Mutating a nanobody against a bacterial rhodanese domain

A phenylalanine, paired in a loop with a second phenylalanine, marks the site studied here on a bacterial rhodanese domain-containing protein. Beside it lies a helix bearing several hydrophobic side chains. The binder is a nanobody (VHH), numbered sequentially along its chain rather than by an antibody scheme. All structures are computed, and every statement about binding comes from a prediction rather than a measurement.

Target sequence: MITDATKNIRIVSTPEPEDLIIDVRHPSEVEELPLPLDTSIILQIPFFTLLEKLHELNPSQNYLIYCDKGVMSRLQANILWEKGFHKVGILKSPIN

Starting nanobody: EVQLVESGGGLVQAGGSLRLSCVASGISIENLFLAWYRQPPGNERDWVATIYRDITLYADSVKGRFTVSRDNAKNTLYLQMNSLEPEDTATYYCWDEEREIWGQGTLVTVSS

Modelled complex:
């Protein structure tokens, strides 16, 4: 059977304990509106630097990619998937 | 200084096609995070499409009708718009995500 190369990238509103959040927003956006997730580990990796930092990330780790409107997080999650990060997901804007 | 200049807008009948161009100066577009936005009359700017390397994303309202692409030799970003509808009437802007730079916009009017 030929497996379709369709990406299964989960979209969630609530992180699980094993999820690490990658906030890919531009630094100016983070300064204006810090992400209010007190119980999650958040890595601040601006979208324009993420590809260069892939070697610092563990492909077996559960990551959730975050941005405000979902456009950049979808783009970055697709990039990570193509680079072997098959546990990557997208974090929708938290309610608060 | 980096600048983005859009062109190719105009009046077109519903069902028609247009190709917009966004020429960059002062920087190579090859590895930029670039997007098209549009601002309908009296409304806010809405995201249309994004391109980075060989990955493209589209708003649901334009998927299947619009295609974003780039030509690195001409340092130009394109938006091919097919099957145009009156609701596509807007000023179209290109946007550099990293530098947070807008072009001046190009007006597209789709008549019924």
């Amino acid at each position: 059977m030929i497996t379709d190369a369709t990406k299964n990238i989960r979209i969630v509103s609530t992180p699980e304990p094993e999820d690490l959040i990658i906030d890919v927003r531009h630094p100016s956006e983070v300064e204006e509106l810090p992400l209010p997730l007190d119980t999650s580990i958040i890595l601040q990796i601006p979208f324009f630097t993420l590809l260069e930092k892939l070697h610092e990330l563990n492909p077996s780790q559960n990551y959730l990619i975050y941005c405000d409107k979902g456009v950049m997080s979808r783009l970055q999650a697709n990039i990570l998937w193509e680079k072997g990060f098959h546990k990557v997901g997208i974090l929708k804007s938290p309610i608060n | 200084e980096v600048q983005l200049v859009e062109s190719g807008g105009g009046l077109v009948q519903a069902g028609g096609s247009l190709r917009l161009s966004c020429v960059a100066s002062g920087i190579s577009i090859e590895n930029l995070f670039l997007a098209w936005y549009r601002q309908p009359p009296g409304n806010e700017r809405d995201w249309v499409a994004t391109i980075y390397r060989d990955i493209t994303l589209y708003a649901d309202s334009v998927k299947g009708r619009f295609t974003v692409s780039r030509d690195n030799a001409k340092n130009t970003l394109y938006l091919q718009m097919n099957s145009l509808e009156p609701e596509d009437t807007a000023t179209y802007y290109c946007w550099d995500e990293e530098r947070e730079i807008w072009g001046q916009g190009t007006l597209v009017t789709v008549s019924s």

Each candidate is compared with the parent sequence, the best design up to that point.

The first candidate is F33L/T50L/L57N. In the binder, F33 of CDR1 rests against target F47, F48, M72 and L75, while in CDR2, T50 grazes target V71 and L75 and L57 lies on target R74 and L75. With these mutations, predicted binding comes out weaker than for the parent sequence, which is kept. The model finds no reliable binding arrangement, and the loss cannot be assigned to any one mutation.

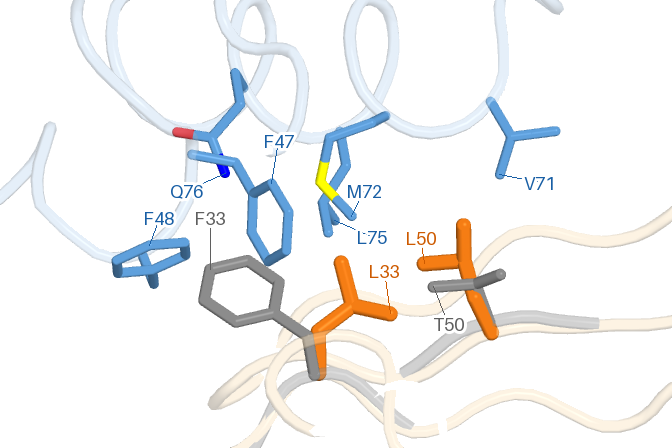
F33L and T50L overlaid on the earlier pose near target F47, F48, V71, M72 and L75, with old side chains gray, new ones orange and target residues blue. These views use one predicted model apiece and draw its polar contacts as dashes; the text counts only contacts that most of the models share.

L57S changes only the binder leucine that meets target R74 and L75. Its predicted effect is to weaken binding, and it is dropped. No dependable pose emerges, but serine is probably too short and polar to cover this stretch of helix.

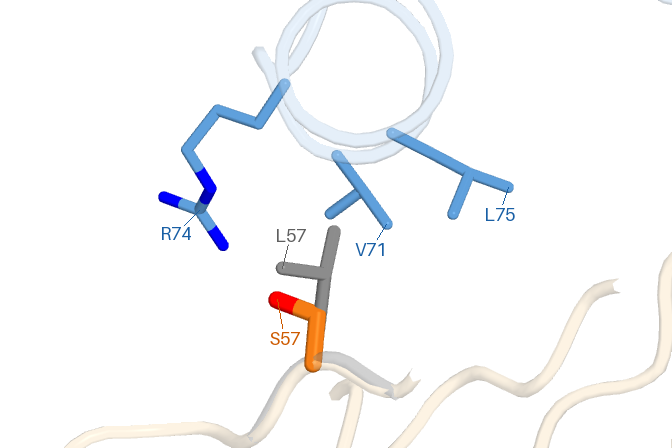
L57S overlaid on the earlier pose, beside target V71, R74 and L75.

F33Q puts an amide in place of the binder ring that touches target F47, F48, M72 and L75. Given this mutation, the nanobody is expected to bind worse, so F33 stays. Its placement is uncertain; plausibly, a polar group gains too little in this nonpolar patch to make up for shedding water.

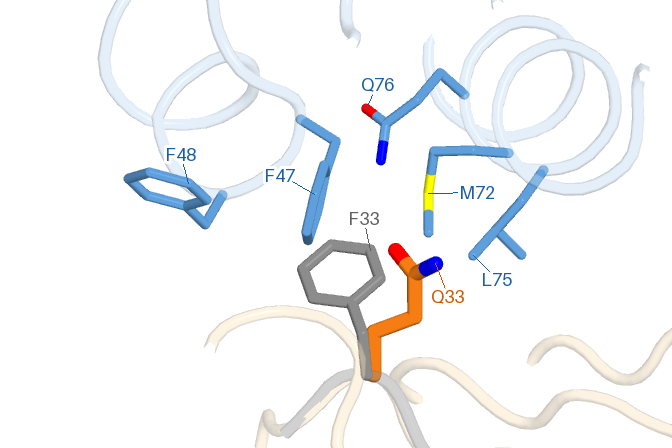
F33Q overlaid on the earlier pose, among target F47, F48, M72 and L75.

F33N tries a shorter amide against the same target residues. Once it is introduced, the modelled binder holds the target more loosely, and the parent sequence stands. The pose is again unreliable, consistent with the patch disfavoring polar side chains.

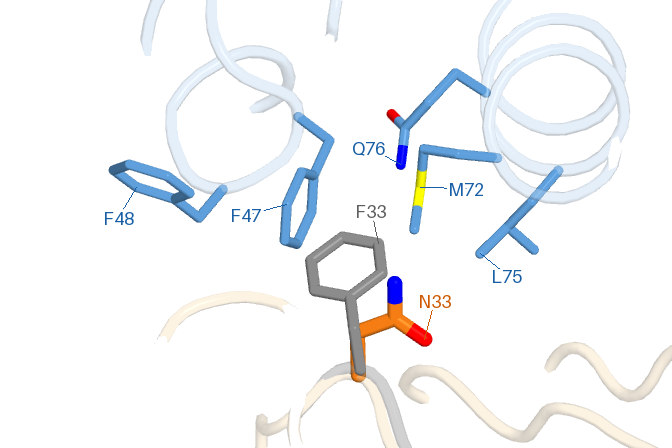
F33N with target F47, F48, M72, L75 and Q76.

T50L alone enlarges the binder threonine that only brushes target V71 and L75. It counts as a gain for predicted binding and enters the parent sequence. L50 now sits against target V71, although binder W47 and L57 lose touch with target R74. The longer, nonpolar side chain likely fills space that threonine leaves open.

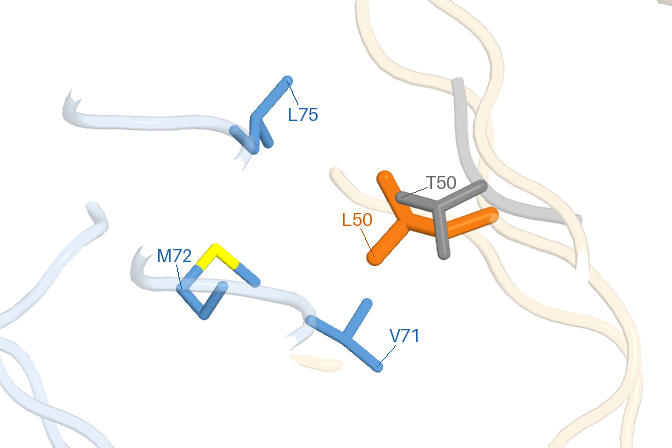
T50L with target V71, M72 and L75.

L50T/Y52F/L57E alters CDR2, where binder L50 touches target V71, Y52 touches L75 and I79, and L57 touches V71 and L75. With this set, predicted binding comes out far weaker, and it is discarded. No trustworthy pose is found. Undoing the gain at 50 and placing a charge against the hydrophobic helix are both plausible causes.

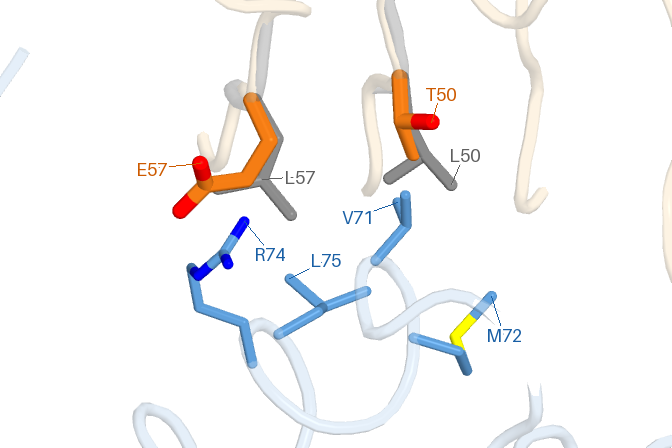
L57E and L50T overlaid on the earlier pose, near target V71, M72, R74 and L75.

F33I/Y52F replaces the binder ring lying on target F47, F48, M72 and L75, and removes the hydroxyl from the tyrosine on target L75 and I79. The computed effect is to weaken binding greatly, and the parent sequence is unchanged. Both new residues are hydrophobic, and without a credible pose the loss is unexplained.

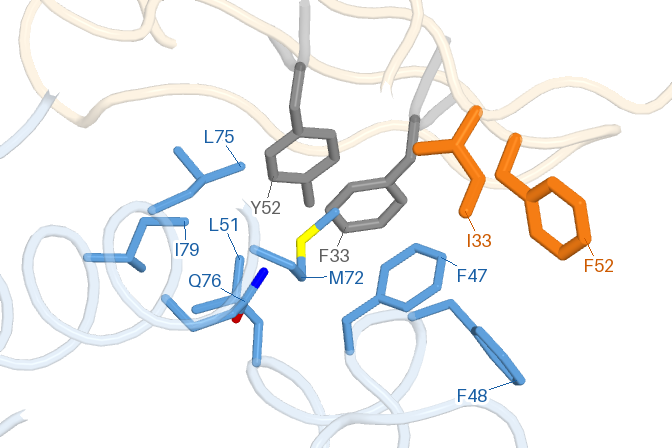
F33I and Y52F with target F47, F48, L51, M72, L75 and I79.

In L50I/I55L/T56A, binder L50 starts on target V71, I55 on target L75 and I79, and T56 has no lasting contact. Given these mutations, the nanobody is expected to bind better, and all are carried forward. I50 reaches both target V71 and L75, L55 keeps L75, and A56 skims target I2, T3 and D4. Binder L57 trades target V71 for R74, Y52 leaves target L75, and framework K63 forms a salt bridge with target D4. CDR2 may fit the helix and N-terminus better, though no single mutation can be credited.

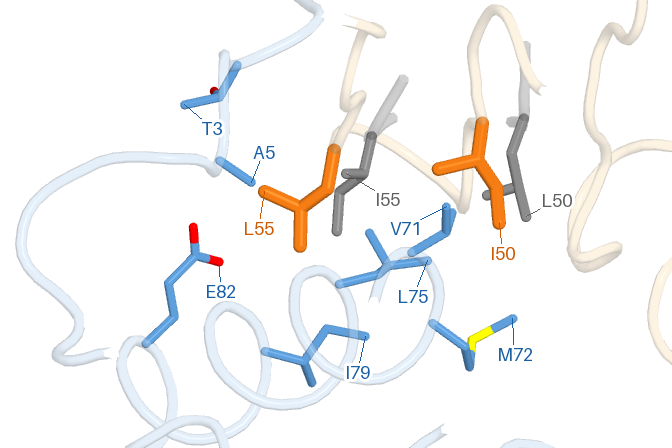
I55L and L50I with target V71, M72, L75 and I79.

L55T/E97H/E98Y changes binder L55, which lies on target L75, and the CDR3 glutamates. E97 rests on target F47 and M72, while E98 rests on target F47 and F48 and makes a backbone hydrogen bond with target H26. Once these are introduced, the modelled binder holds far more loosely, and the candidate is rejected. It cannot be placed with confidence, so the harm could lie in either loop.

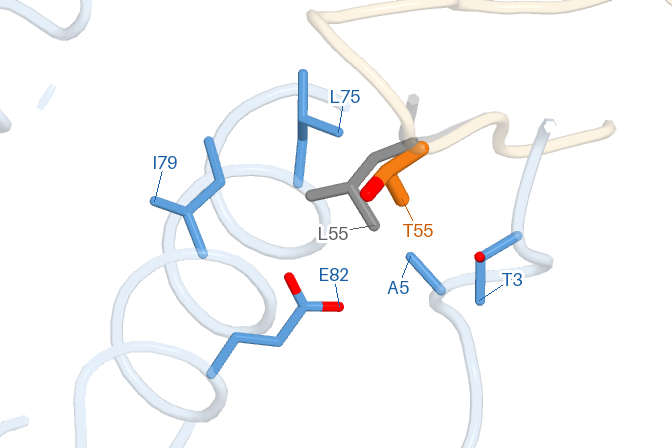
L55T overlaid on the earlier pose, near target T3, L75 and I79.

A56S adds a hydroxyl to the binder alanine that skims target I2, T3 and D4. It counts as a large loss for predicted binding, and alanine is retained. No reliable pose results, and such light contacts do not explain so large an effect.

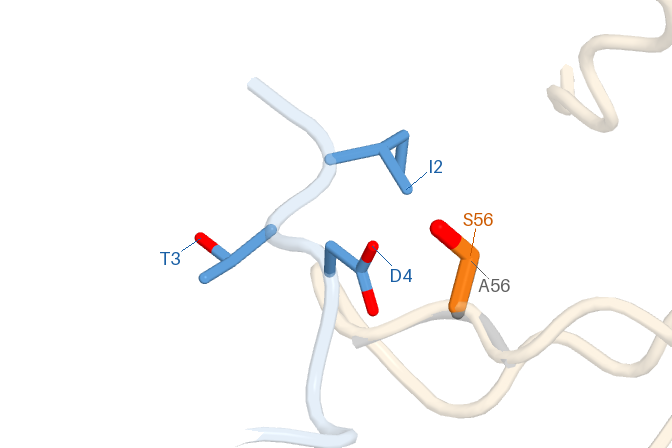
A56S overlaid on the earlier pose, beside target I2, T3 and D4.

F33L, now alone, replaces the binder ring on target F47, F48, M72 and L75. With leucine there, predicted binding comes out far weaker, and F33 remains. The pose is uncertain, but the result suggests that hydrophobicity is not enough and that shape also matters.

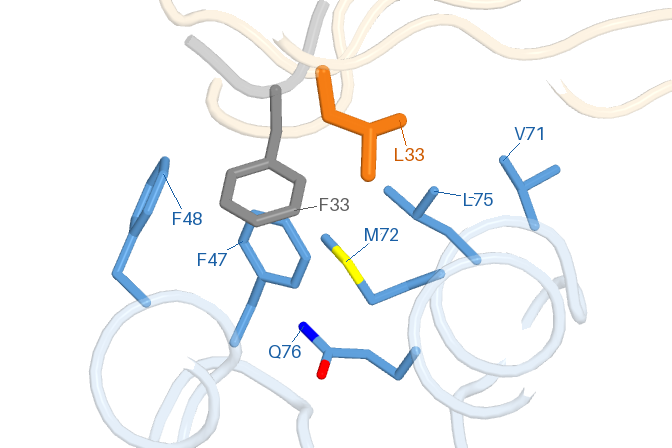
F33L with target F47, F48, V71, M72 and L75.

F33Q returns in the current parent sequence, where the ring has the same partners. Its computed effect is to weaken binding sharply, and it is set aside. Q33 keeps target F47, M72 and L75, loses F48 and hydrogen-bonds to target Q76. Binder Y58 meets target D4, and binder E97 comes near the like charge of target E29. The hydrogen bond apparently does not repay the cost of burying an amide.

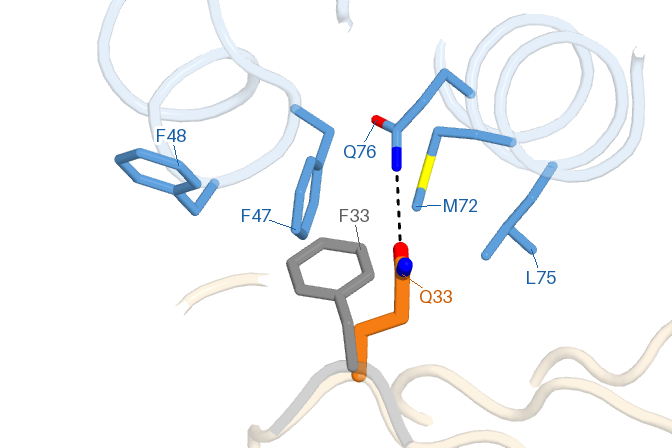
F33Q with target F47, F48, M72, L75 and Q76.

Y52F/R53E changes binder Y52, now against target L51 and I79, and R53, which grazes target I2. Given this pair, the nanobody is expected to bind better, and it becomes the parent sequence. F52 keeps the same partners, while E53 has no persistent contact. Removing a hydroxyl beside nonpolar residues may help, but the charge reversal could also contribute.

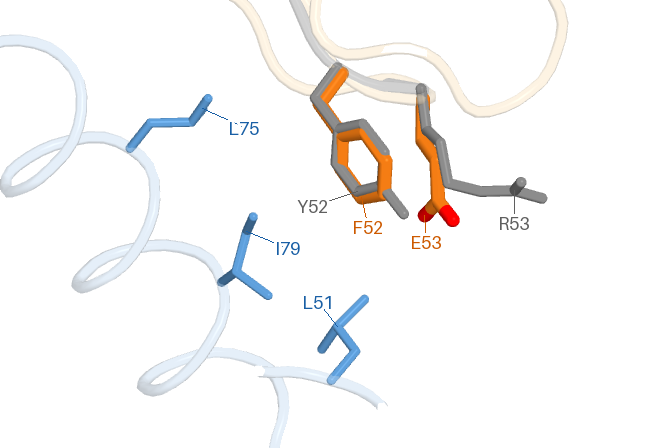
Y52F and R53E with target L51, L75 and I79.

E100Y replaces a CDR3 glutamate that lies against target H26 and hydrogen-bonds to target S28. Once it is introduced, the modelled binder holds more loosely, so E100 is kept. Y100 preserves those contacts and adds a hydrogen bond to target E29, which leaves the decline unexplained.

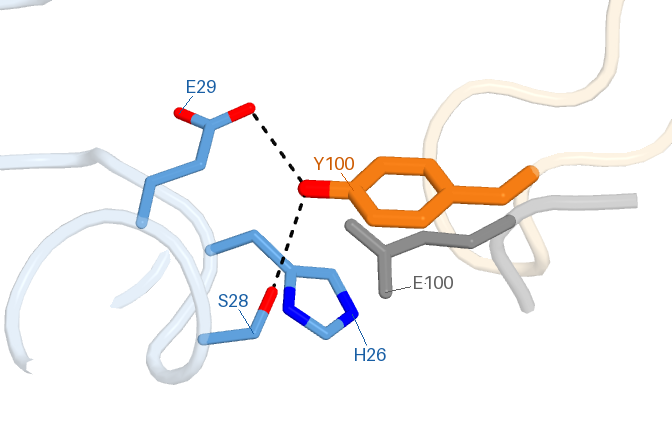
E100Y with target H26, S28 and E29.

E30R/F33I/E100Y combines changes at binder E30, which has no regular contact, F33, on target F47, F48, M72 and L75, and E100, on target H26 and S28. The set counts as a gain for predicted binding and is adopted. R30 remains free of steady contacts, I33 keeps all but target F48, and Y100 again adds the bond to target E29. Binder F52, L55 and L57 gain target L75, I2 and D4, respectively. The compact isoleucine may let CDR2 settle closer. Since F33I and E100Y each appeared in weaker candidates, the benefit seems to depend on the surrounding sequence.

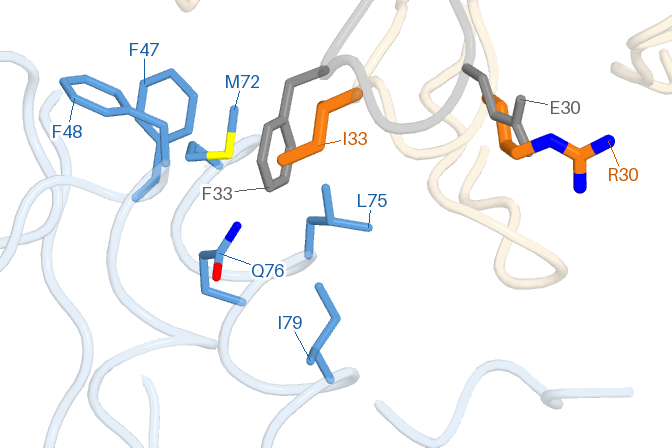
F33I and E30R with target F47, F48, M72, L75 and I79.

E98Y alone replaces the binder glutamate that rests on target F47 and F48 and has the backbone hydrogen bond with target H26. With tyrosine there, predicted binding comes out far weaker, and E98 stays. Y98 still touches the phenylalanines, but the H26 bond disappears. Binder Y58 gains a backbone hydrogen bond with target R74, and binder E97 moves away from target E29. The bulky ring may displace CDR3 from its hold on H26.

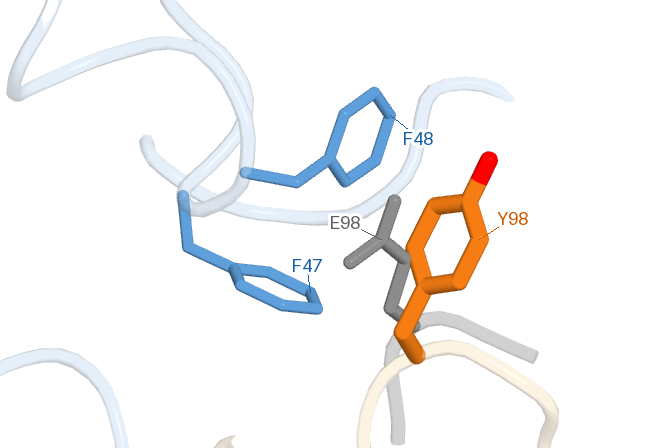
E98Y with target F47 and F48.

I50G/A56I removes the binder side chain on target V71 and L75 and enlarges the alanine that brushes target D4. The computed effect is to weaken binding greatly, and the parent sequence is retained. There is no dependable pose; a cavity at 50, crowding at 56, or both could be responsible.

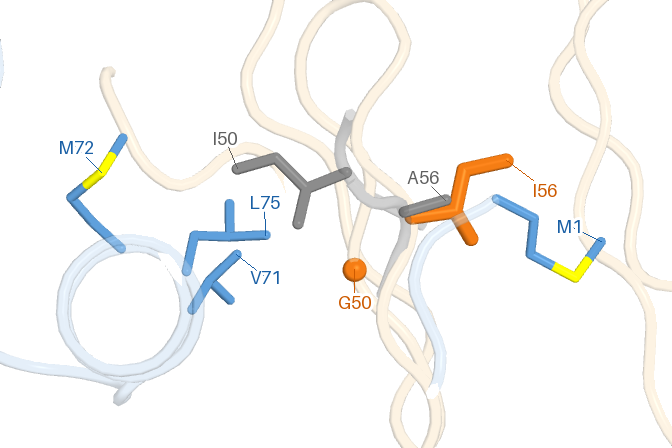
I50G and A56I overlaid on the earlier pose, near target M1, V71, M72 and L75.

The best design overall carries E30R/F33I/T50I/Y52F/R53E/I55L/T56A/E100Y. It is predicted to bind far better than the starting nanobody, with a confidently modelled interface.

Final nanobody: EVQLVESGGGLVQAGGSLRLSCVASGISIRNLILAWYRQPPGNERDWVAIIFEDLALYADSVKGRFTVSRDNAKNTLYLQMNSLEPEDTATYYCWDEERYIWGQGTLVTVSS

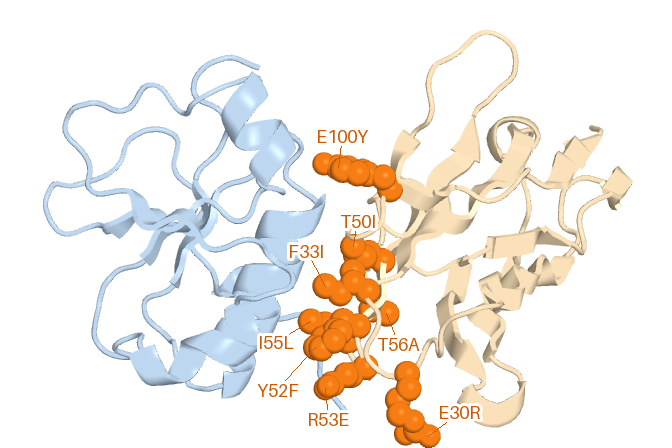
The final complex, with the target pale blue, the binder pale orange and side chains that differ from the start as orange spheres.

The predictions favor hydrophobic cover over target V71, M72, L75 and I79 and the neighboring F47. Binder position 33 suits phenylalanine or, in the final context, isoleucine, whereas leucine and amides fare poorly. The best designs have isoleucine or leucine at 50, phenylalanine at 52, leucines at 55 and 57, and alanine at 56, where even serine is disfavored. In CDR3, the predictions favor keeping E98 against target F47, F48 and H26. Tyrosine at 100 reaches target S28 and E29 but is accepted only alongside other mutations. The predictions argue against polar residues at 33 and 57, loss of bulk at 50 and tyrosine at 98, and an added hydrogen bond is no guarantee of stronger predicted binding.